Student: An arginine on a strand of the target, a PqqD family protein from Bacillus, lies amid a site of aromatic and polar side chains.

The target sequence is: MTKYIRNPFVNSRVINNKFYISNHKQGYELNEVSKEIWVLLKNPTSINDITHYIIEEFDGDKDEISKDIEDFIIQLHSKELVDKV

The starting binder is: QEFFEPYSDPGSPPSPYGLAFFAAFFIRNGMTDSPEIQELISQAKKAFGLKNDEDLMKTHEILAKERDEYLKRQ

In silico complex, binder last:
């Protein structure tokens, strides 16, 4: 089962009540859902476990949420913000 | 050396390099109107003994290149 963990060289800060992450190349603002996912990725976490947690905290269709999370994790991985474990 | 140590969580003591990376991000994107962002940029310049934002962007370019080379060896 593929798990993901945030890259340890990505920095994060809260500025003006907004959550930002940055590596040496780029910075990103994370919305409420993305920030929760980022917090979960402090430890190796599968997409299924992320989806389960998000469904409990936010409204939405499970299949749609799972697809959106998978797409988001693929984006994070392509930008070297998370690693596969 | 601290430059190559993980710095990943909010509330951790700021690394000068992490400050530089965030400052460069905010300057590059024109996000400099906020007092909190201006303070972060000021802290980054102070940490590297820099007078202005142009010098900070040049310093960031050097640091980003060095980080790229370091990460290739991991």
């Amino acid at each position: 089962m593929t798990k993901y963990i945030r890259n340890p060289f990505v920095n994060s800060r809260v500025i003006n009540n907004k959550f930002y992450i940055s590596n040496h190349k780029q910075g990103y603002e994370l919305n409420e859902v993305s920030k929760e996912i980022w917090v979960l990725l402090k430890n190796p976490t599968s997409i299924n476990d992320i989806t389960h947690y998000i469904i409990e905290e936010f409204d939405g269709d499970k299949d749609e949420i799972s697809k959106d999370i998978e797409d988001f994790i693929i984006q994070l991985h392509s930008k070297e913000l998370v690693d596969k474990v | 050396q601290e430059f190559f140590e993980p710095y990943s969580d909010p509330g951790s003591p700021p690394s000068p390099y992490g400050l530089a990376f965030f400052a460069a991000f905010f300057i590059r994107n024109g996000m400099t109107d906020s007092p909190e962002i201006q303070e972060l940029i000021s802290q980054a310049k102070k940490a590297f003994g820099l007078k202005n934002d142009e010098d900070l962007m040049k310093t960031h370019e050097i640091l980003a290149k060095e980080r790229d080379e370091y990460l290739k060896r991991q």

How do they meet?

Tutor: That arginine is target Arg13. Binder Phe22, Phe25 and Phe26 cover the strands bearing it, Ile15 and Tyr20, while the binder's third helix lies against target Phe9 and His24. All structures and outcomes here are computed, with no experiment behind them.

Student: How would you rate Gln43Glu with Ala64Ser as a change to the binder?

Tutor: Most likely beneficial, by prediction, so this variant becomes the parent, the design we build on. In helix 3, Ser64 keeps alanine's contact with target His24 and adds a hydrogen bond to its backbone. Position 43 in helix 2 has no lasting contact either way. The new bond is a plausible cause, but neither mutation is tested alone.

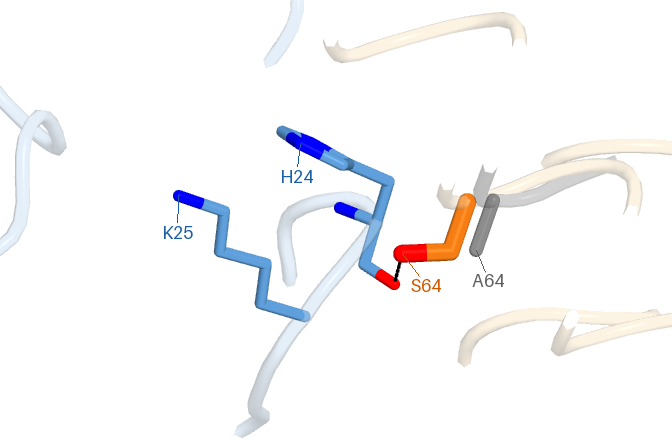
Ala64Ser beside target His24 and Lys25, with the old side chain gray, the new one orange and target residues blue. Dashes in these pictures mark polar contacts in a single prediction; the text counts only contacts that most of the models share.

Student: I need a binder at least as good as the parent. Does Phe26Tyr with Leu40Ser clear that bar?

Tutor: No, it is predicted to fall far short. Phe26 in helix 1 rests on target Ile15 and Tyr20, and Leu40 in helix 2 on target Arg13. The variant cannot be placed reliably. Added polarity may spoil that packing, though either mutation could be responsible.

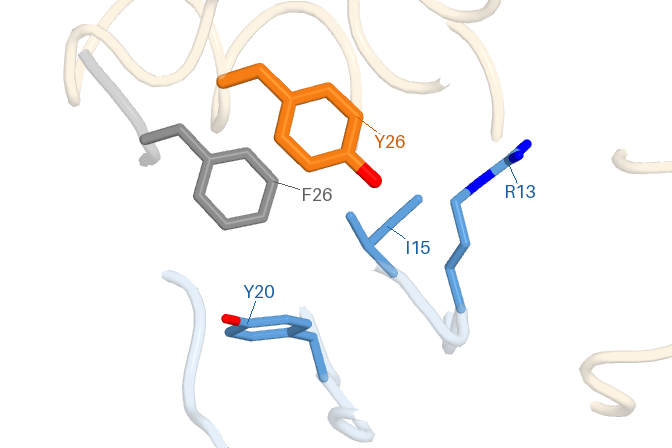
Phe26Tyr with target Arg13, Ile15 and Tyr20.

Student: Does Glu36Lys compromise recognition of the target?

Tutor: Yes, predicted recognition suffers badly. Glu36 in helix 2 lies against target Ile15 and hydrogen-bonds to the backbone of target Asn16. Lysine reverses the charge and cannot accept such a bond, which may be why no dependable complex emerges.

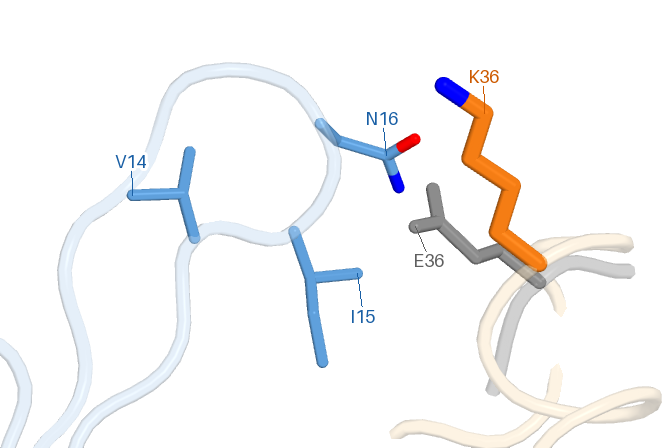
Glu36Lys with target Val14, Ile15 and Asn16.

Student: True or false: Pro10Leu with Phe25Glu makes a weaker binder.

Tutor: True, it is predicted to be much weaker, with no trustworthy binding mode. The parent's loop residue Pro10 touches target Arg6, and Phe25 in helix 1 covers target Tyr20 and Gly27. A carboxylate seems a poor substitute for that ring, but the two effects cannot be separated.

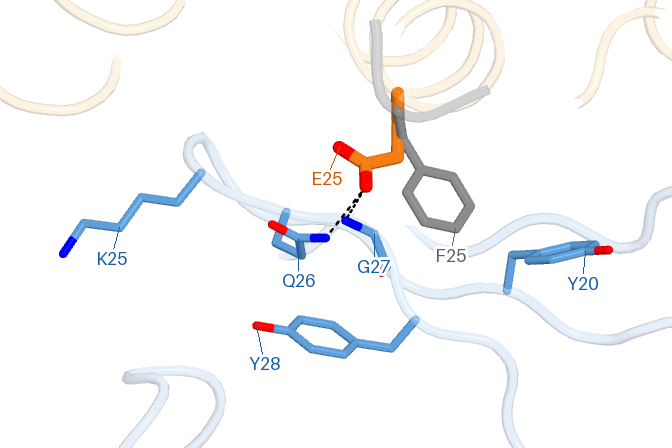
Phe25Glu with target Tyr20, Gly27 and nearby residues.

Student: How does Ser34Asp rate?

Tutor: Probably neutral for predicted binding, so the parent stays. Both residues hydrogen-bond to target Asn16 from the loop before helix 2. Aspartate also packs against it, but the binder shifts and its Pro10 leaves target Arg6.

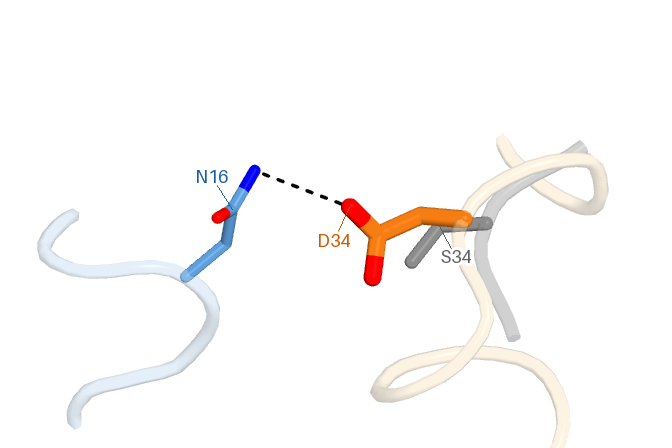
Ser34Asp beside target Asn16.

Student: Is Arg28Tyr at least as good as the parent?

Tutor: No, it is computed to be far worse. Arg28 in helix 1 only grazes target Lys25, yet with tyrosine the binder finds no convincing position. So slight a contact does not explain the loss.

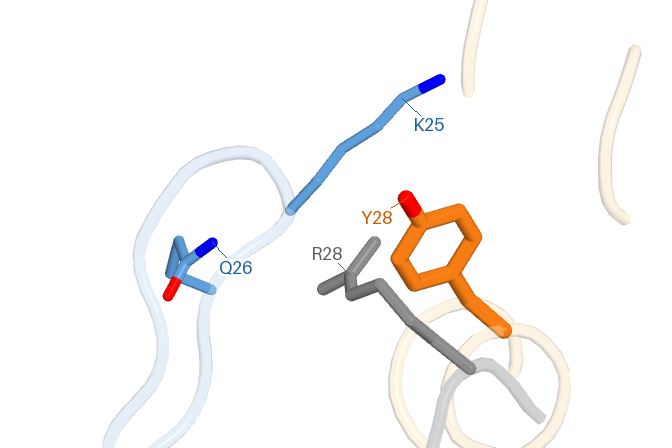
Arg28Tyr near target Lys25 and Gln26.

Student: Does Asp9Leu impair recognition?

Tutor: Yes, modelled recognition declines. In this parent, Asp9 has no persistent target contact, and neither does leucine. Elsewhere, binder Pro10 leaves target Arg6 and binder Asp68 loses its salt bridge to target Lys25, suggesting an indirect effect of altering the loop.

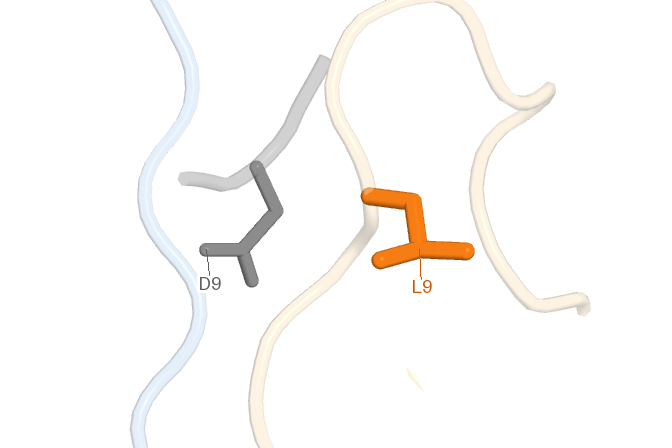
Asp9Leu, with the old binder overlaid on the new pose and no target residue close enough to draw.

Student: True or false: Glu36Arg weakens binding.

Tutor: True, predicted binding drops sharply. Glutamate's hold on target Ile15 and Asn16 gives way to an uncertain placement. Together with lysine, this suggests that a long, positive side chain is unwelcome here.

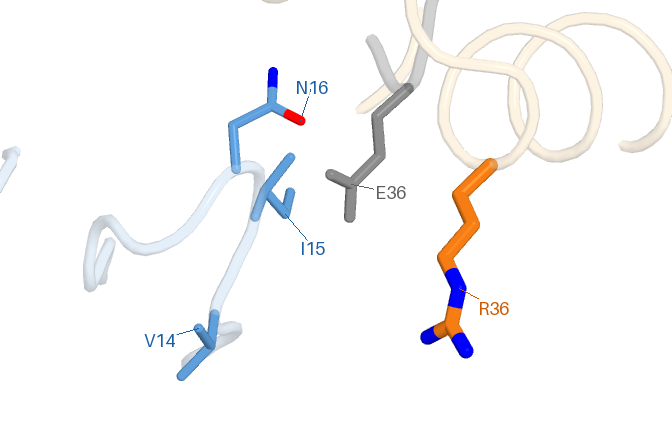
Glu36Arg with target Val14, Ile15 and Asn16.

Student: What is your rating of Glu36Gln?

Tutor: Likely harmful in the prediction, though less so than lysine or arginine. Glutamine touches target Asn16 but loses the bond to its backbone and the packing against target Ile15. Since its size resembles glutamate's, the carboxylate, a stronger hydrogen-bond acceptor, seems to matter.

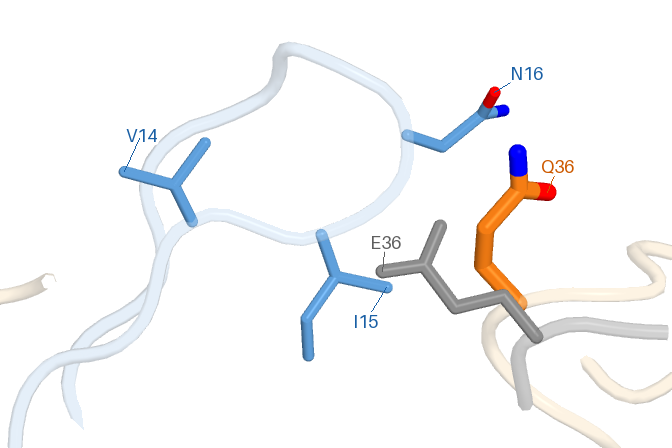
Glu36Gln with target Val14, Ile15 and Asn16.

Student: Does Asp9Leu with Ile37Met measure up to the parent?

Tutor: No, it is predicted to fall far below, without a reliable docked arrangement. Asp9 has no regular partner, while Ile37 in helix 2 sits against target Ile15. Asp9Leu alone costs less, so replacing branched isoleucine with flexible methionine probably adds damage, at least in this pairing.

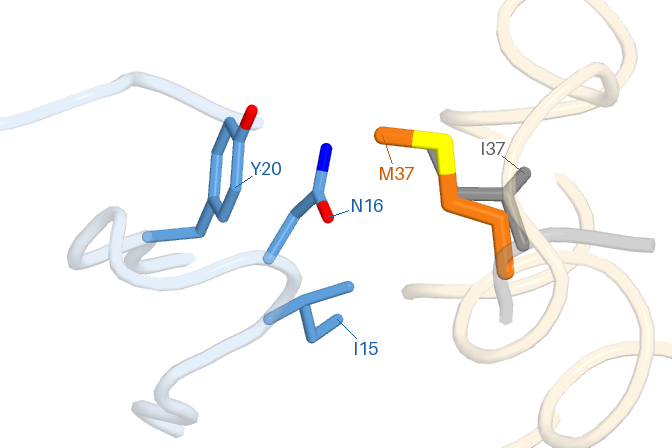
Ile37Met with target Ile15, Asn16 and Tyr20.

Student: Is recognition compromised by Arg67Met?

Tutor: No, predicted recognition improves, and this becomes the parent. Arg67 in helix 3 leans on target His24; methionine reaches both His24 and target Phe9. An uncharged, pliable side chain plausibly suits those rings better. The gain comes despite binder Pro10 losing target Arg6.

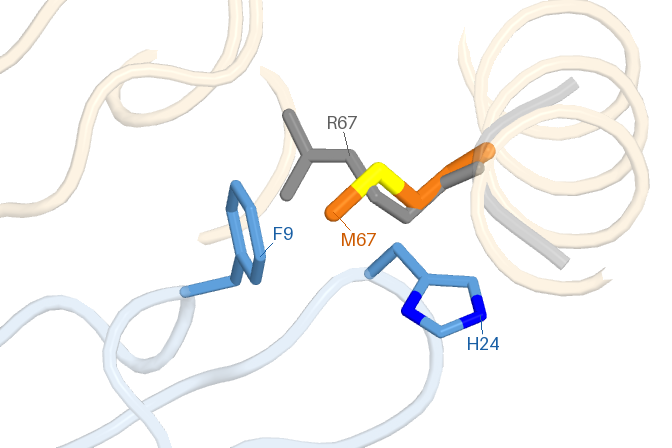
Arg67Met with target Phe9 and His24.

Student: True or false: Pro14Leu gives a weaker binder.

Tutor: False, it is predicted to be stronger and is carried forward. Proline in this loop touches target Arg13, whereas leucine spans Arg13 and target Asn11. Its longer reach apparently outweighs the contacts lost between binder Glu36 and target Asn16, and binder Leu40 and target Arg13.

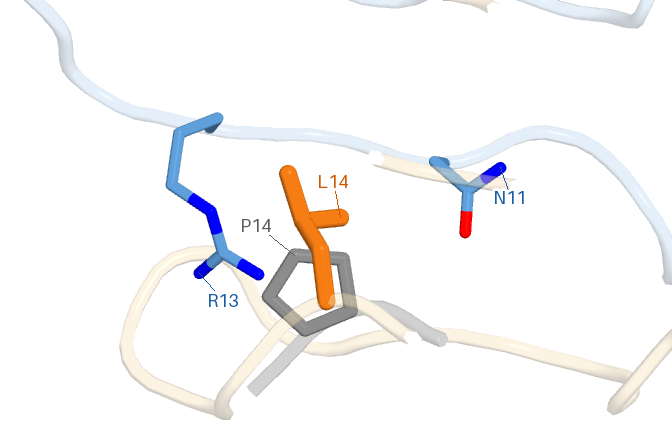
Pro14Leu with target Asn11 and Arg13.

Student: How would you judge Ser8Asp?

Tutor: Beneficial, the prediction suggests, and it joins the parent. Ser8 in the binder's first loop has a backbone hydrogen bond with target Ser12. Aspartate bonds to that residue's backbone, packs against target Asn11 and forms a salt bridge with target Arg13. Pairing with that positive charge is a likely benefit, and binder Phe22 also gains target Ile15.

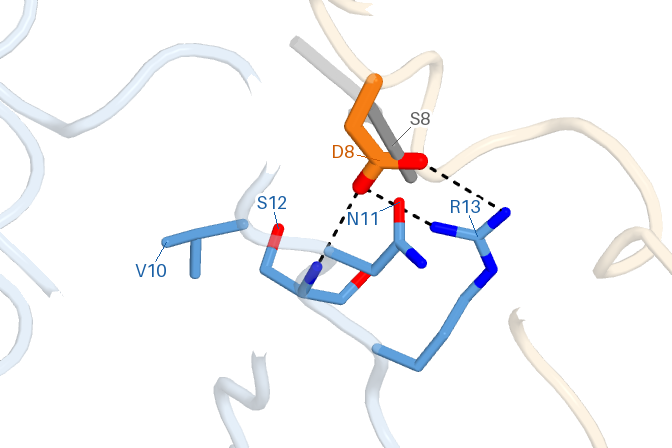
Ser8Asp with target Val10, Asn11, Ser12 and Arg13.

Student: Does Ser12Gly in the binder meet the parent's standard?

Tutor: No, its modelled binding falls short. Glycine keeps the backbone hydrogen bond to target Arg13, but binder Pro6, Asp9 and Phe22 lose contacts with target Phe9, Arg13 and Ile15, respectively. Glycine's flexibility may loosen the loop.

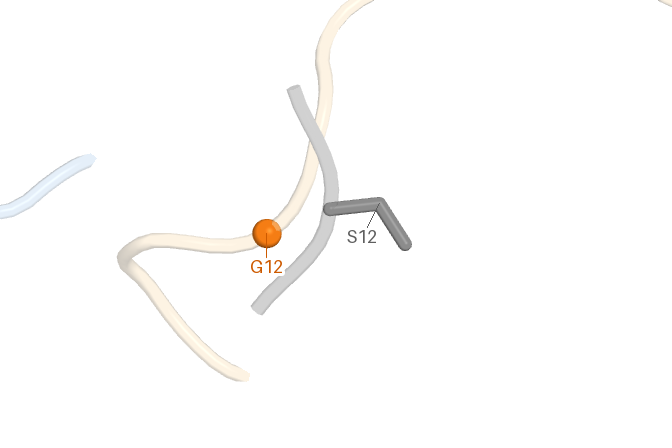
Binder Ser12Gly, with no target residue close enough to draw.

Student: On the present parent, does Ser34Asp hurt recognition?

Tutor: Yes, this time predicted recognition suffers. Both residues touch and hydrogen-bond to target Asn16, so aspartate adds no contact. Meanwhile binder Phe22 and Glu36 lose target Ile15, and binder Asp9 loses its backbone bond to target Arg13. A mutation tolerated in one parent can be costly in another.

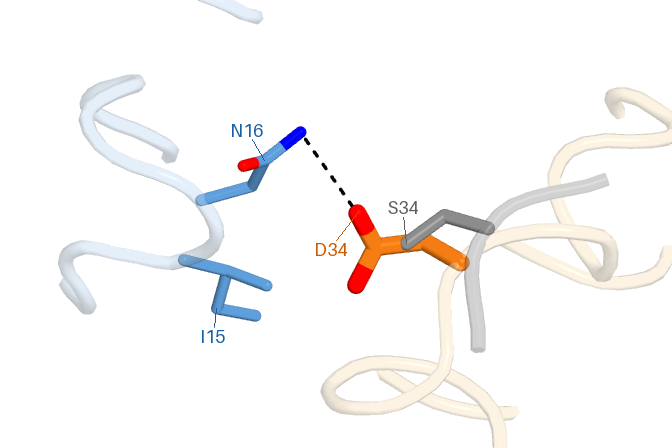
Ser34Asp with target Ile15 and Asn16.

Student: True or false: Glu36Asp makes binding weaker.

Tutor: False; expected binding barely shifts, and the parent is kept. Aspartate trades packing against target Ile15 for Asn16 while preserving the bond to the Asn16 backbone. Across the variants here, an acidic group making that bond appears more important than side-chain length.

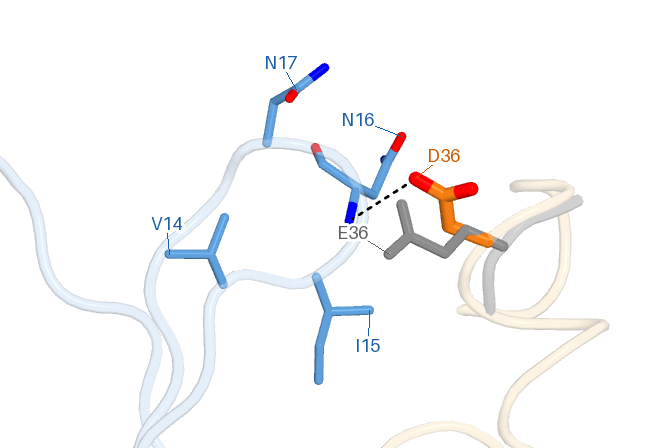
Glu36Asp with target Val14, Ile15, Asn16 and Asn17.

Student: Which design comes out best overall?

Tutor: The one carrying Ser8Asp, Pro14Leu, Gln43Glu, Ala64Ser and Arg67Met. It is predicted to be far better than the start, with a confidently modelled interface, although Ser64 no longer shows a steady target contact.

Its sequence is: QEFFEPYDDPGSPLSPYGLAFFAAFFIRNGMTDSPEIQELISEAKKAFGLKNDEDLMKTHEILSKEMDEYLKRQ

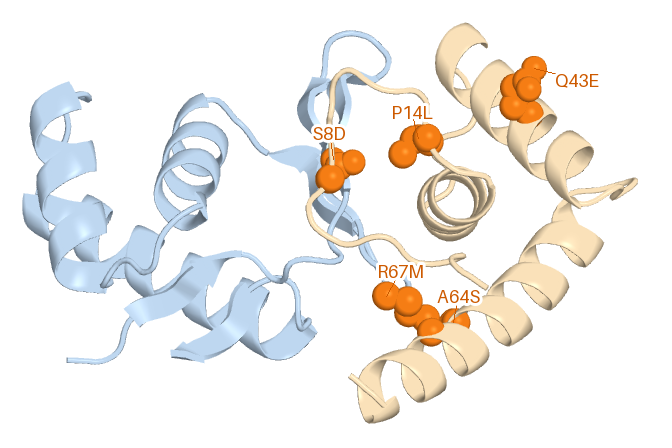
The whole final complex, with the target pale blue, the binder pale orange and side chains that differ from the start as orange spheres.

Student: So what does this target want from a binder?

Tutor: The predictions favor a nonpolar center, with binder Phe22, Phe25 and Phe26 over the target strands around Ile15 and Tyr20, though none of the three is probed alone. Around target Asn11 and Arg13, they favor aspartate at binder position 8 and leucine at 14. The backbone of target Asn16 is best served by glutamate or aspartate at binder position 36, and target Phe9 and His24 by methionine at 67, beside binder Asp68 and its salt bridge to target Lys25.

In the binder, they argue against a positive charge or glutamine at 36, leucine at 9, glycine at 12, tyrosine at 28 and, in the best design, aspartate at 34. Paired mutations also suggest caution about methionine at 37 and about adding polarity at 25, 26 or 40.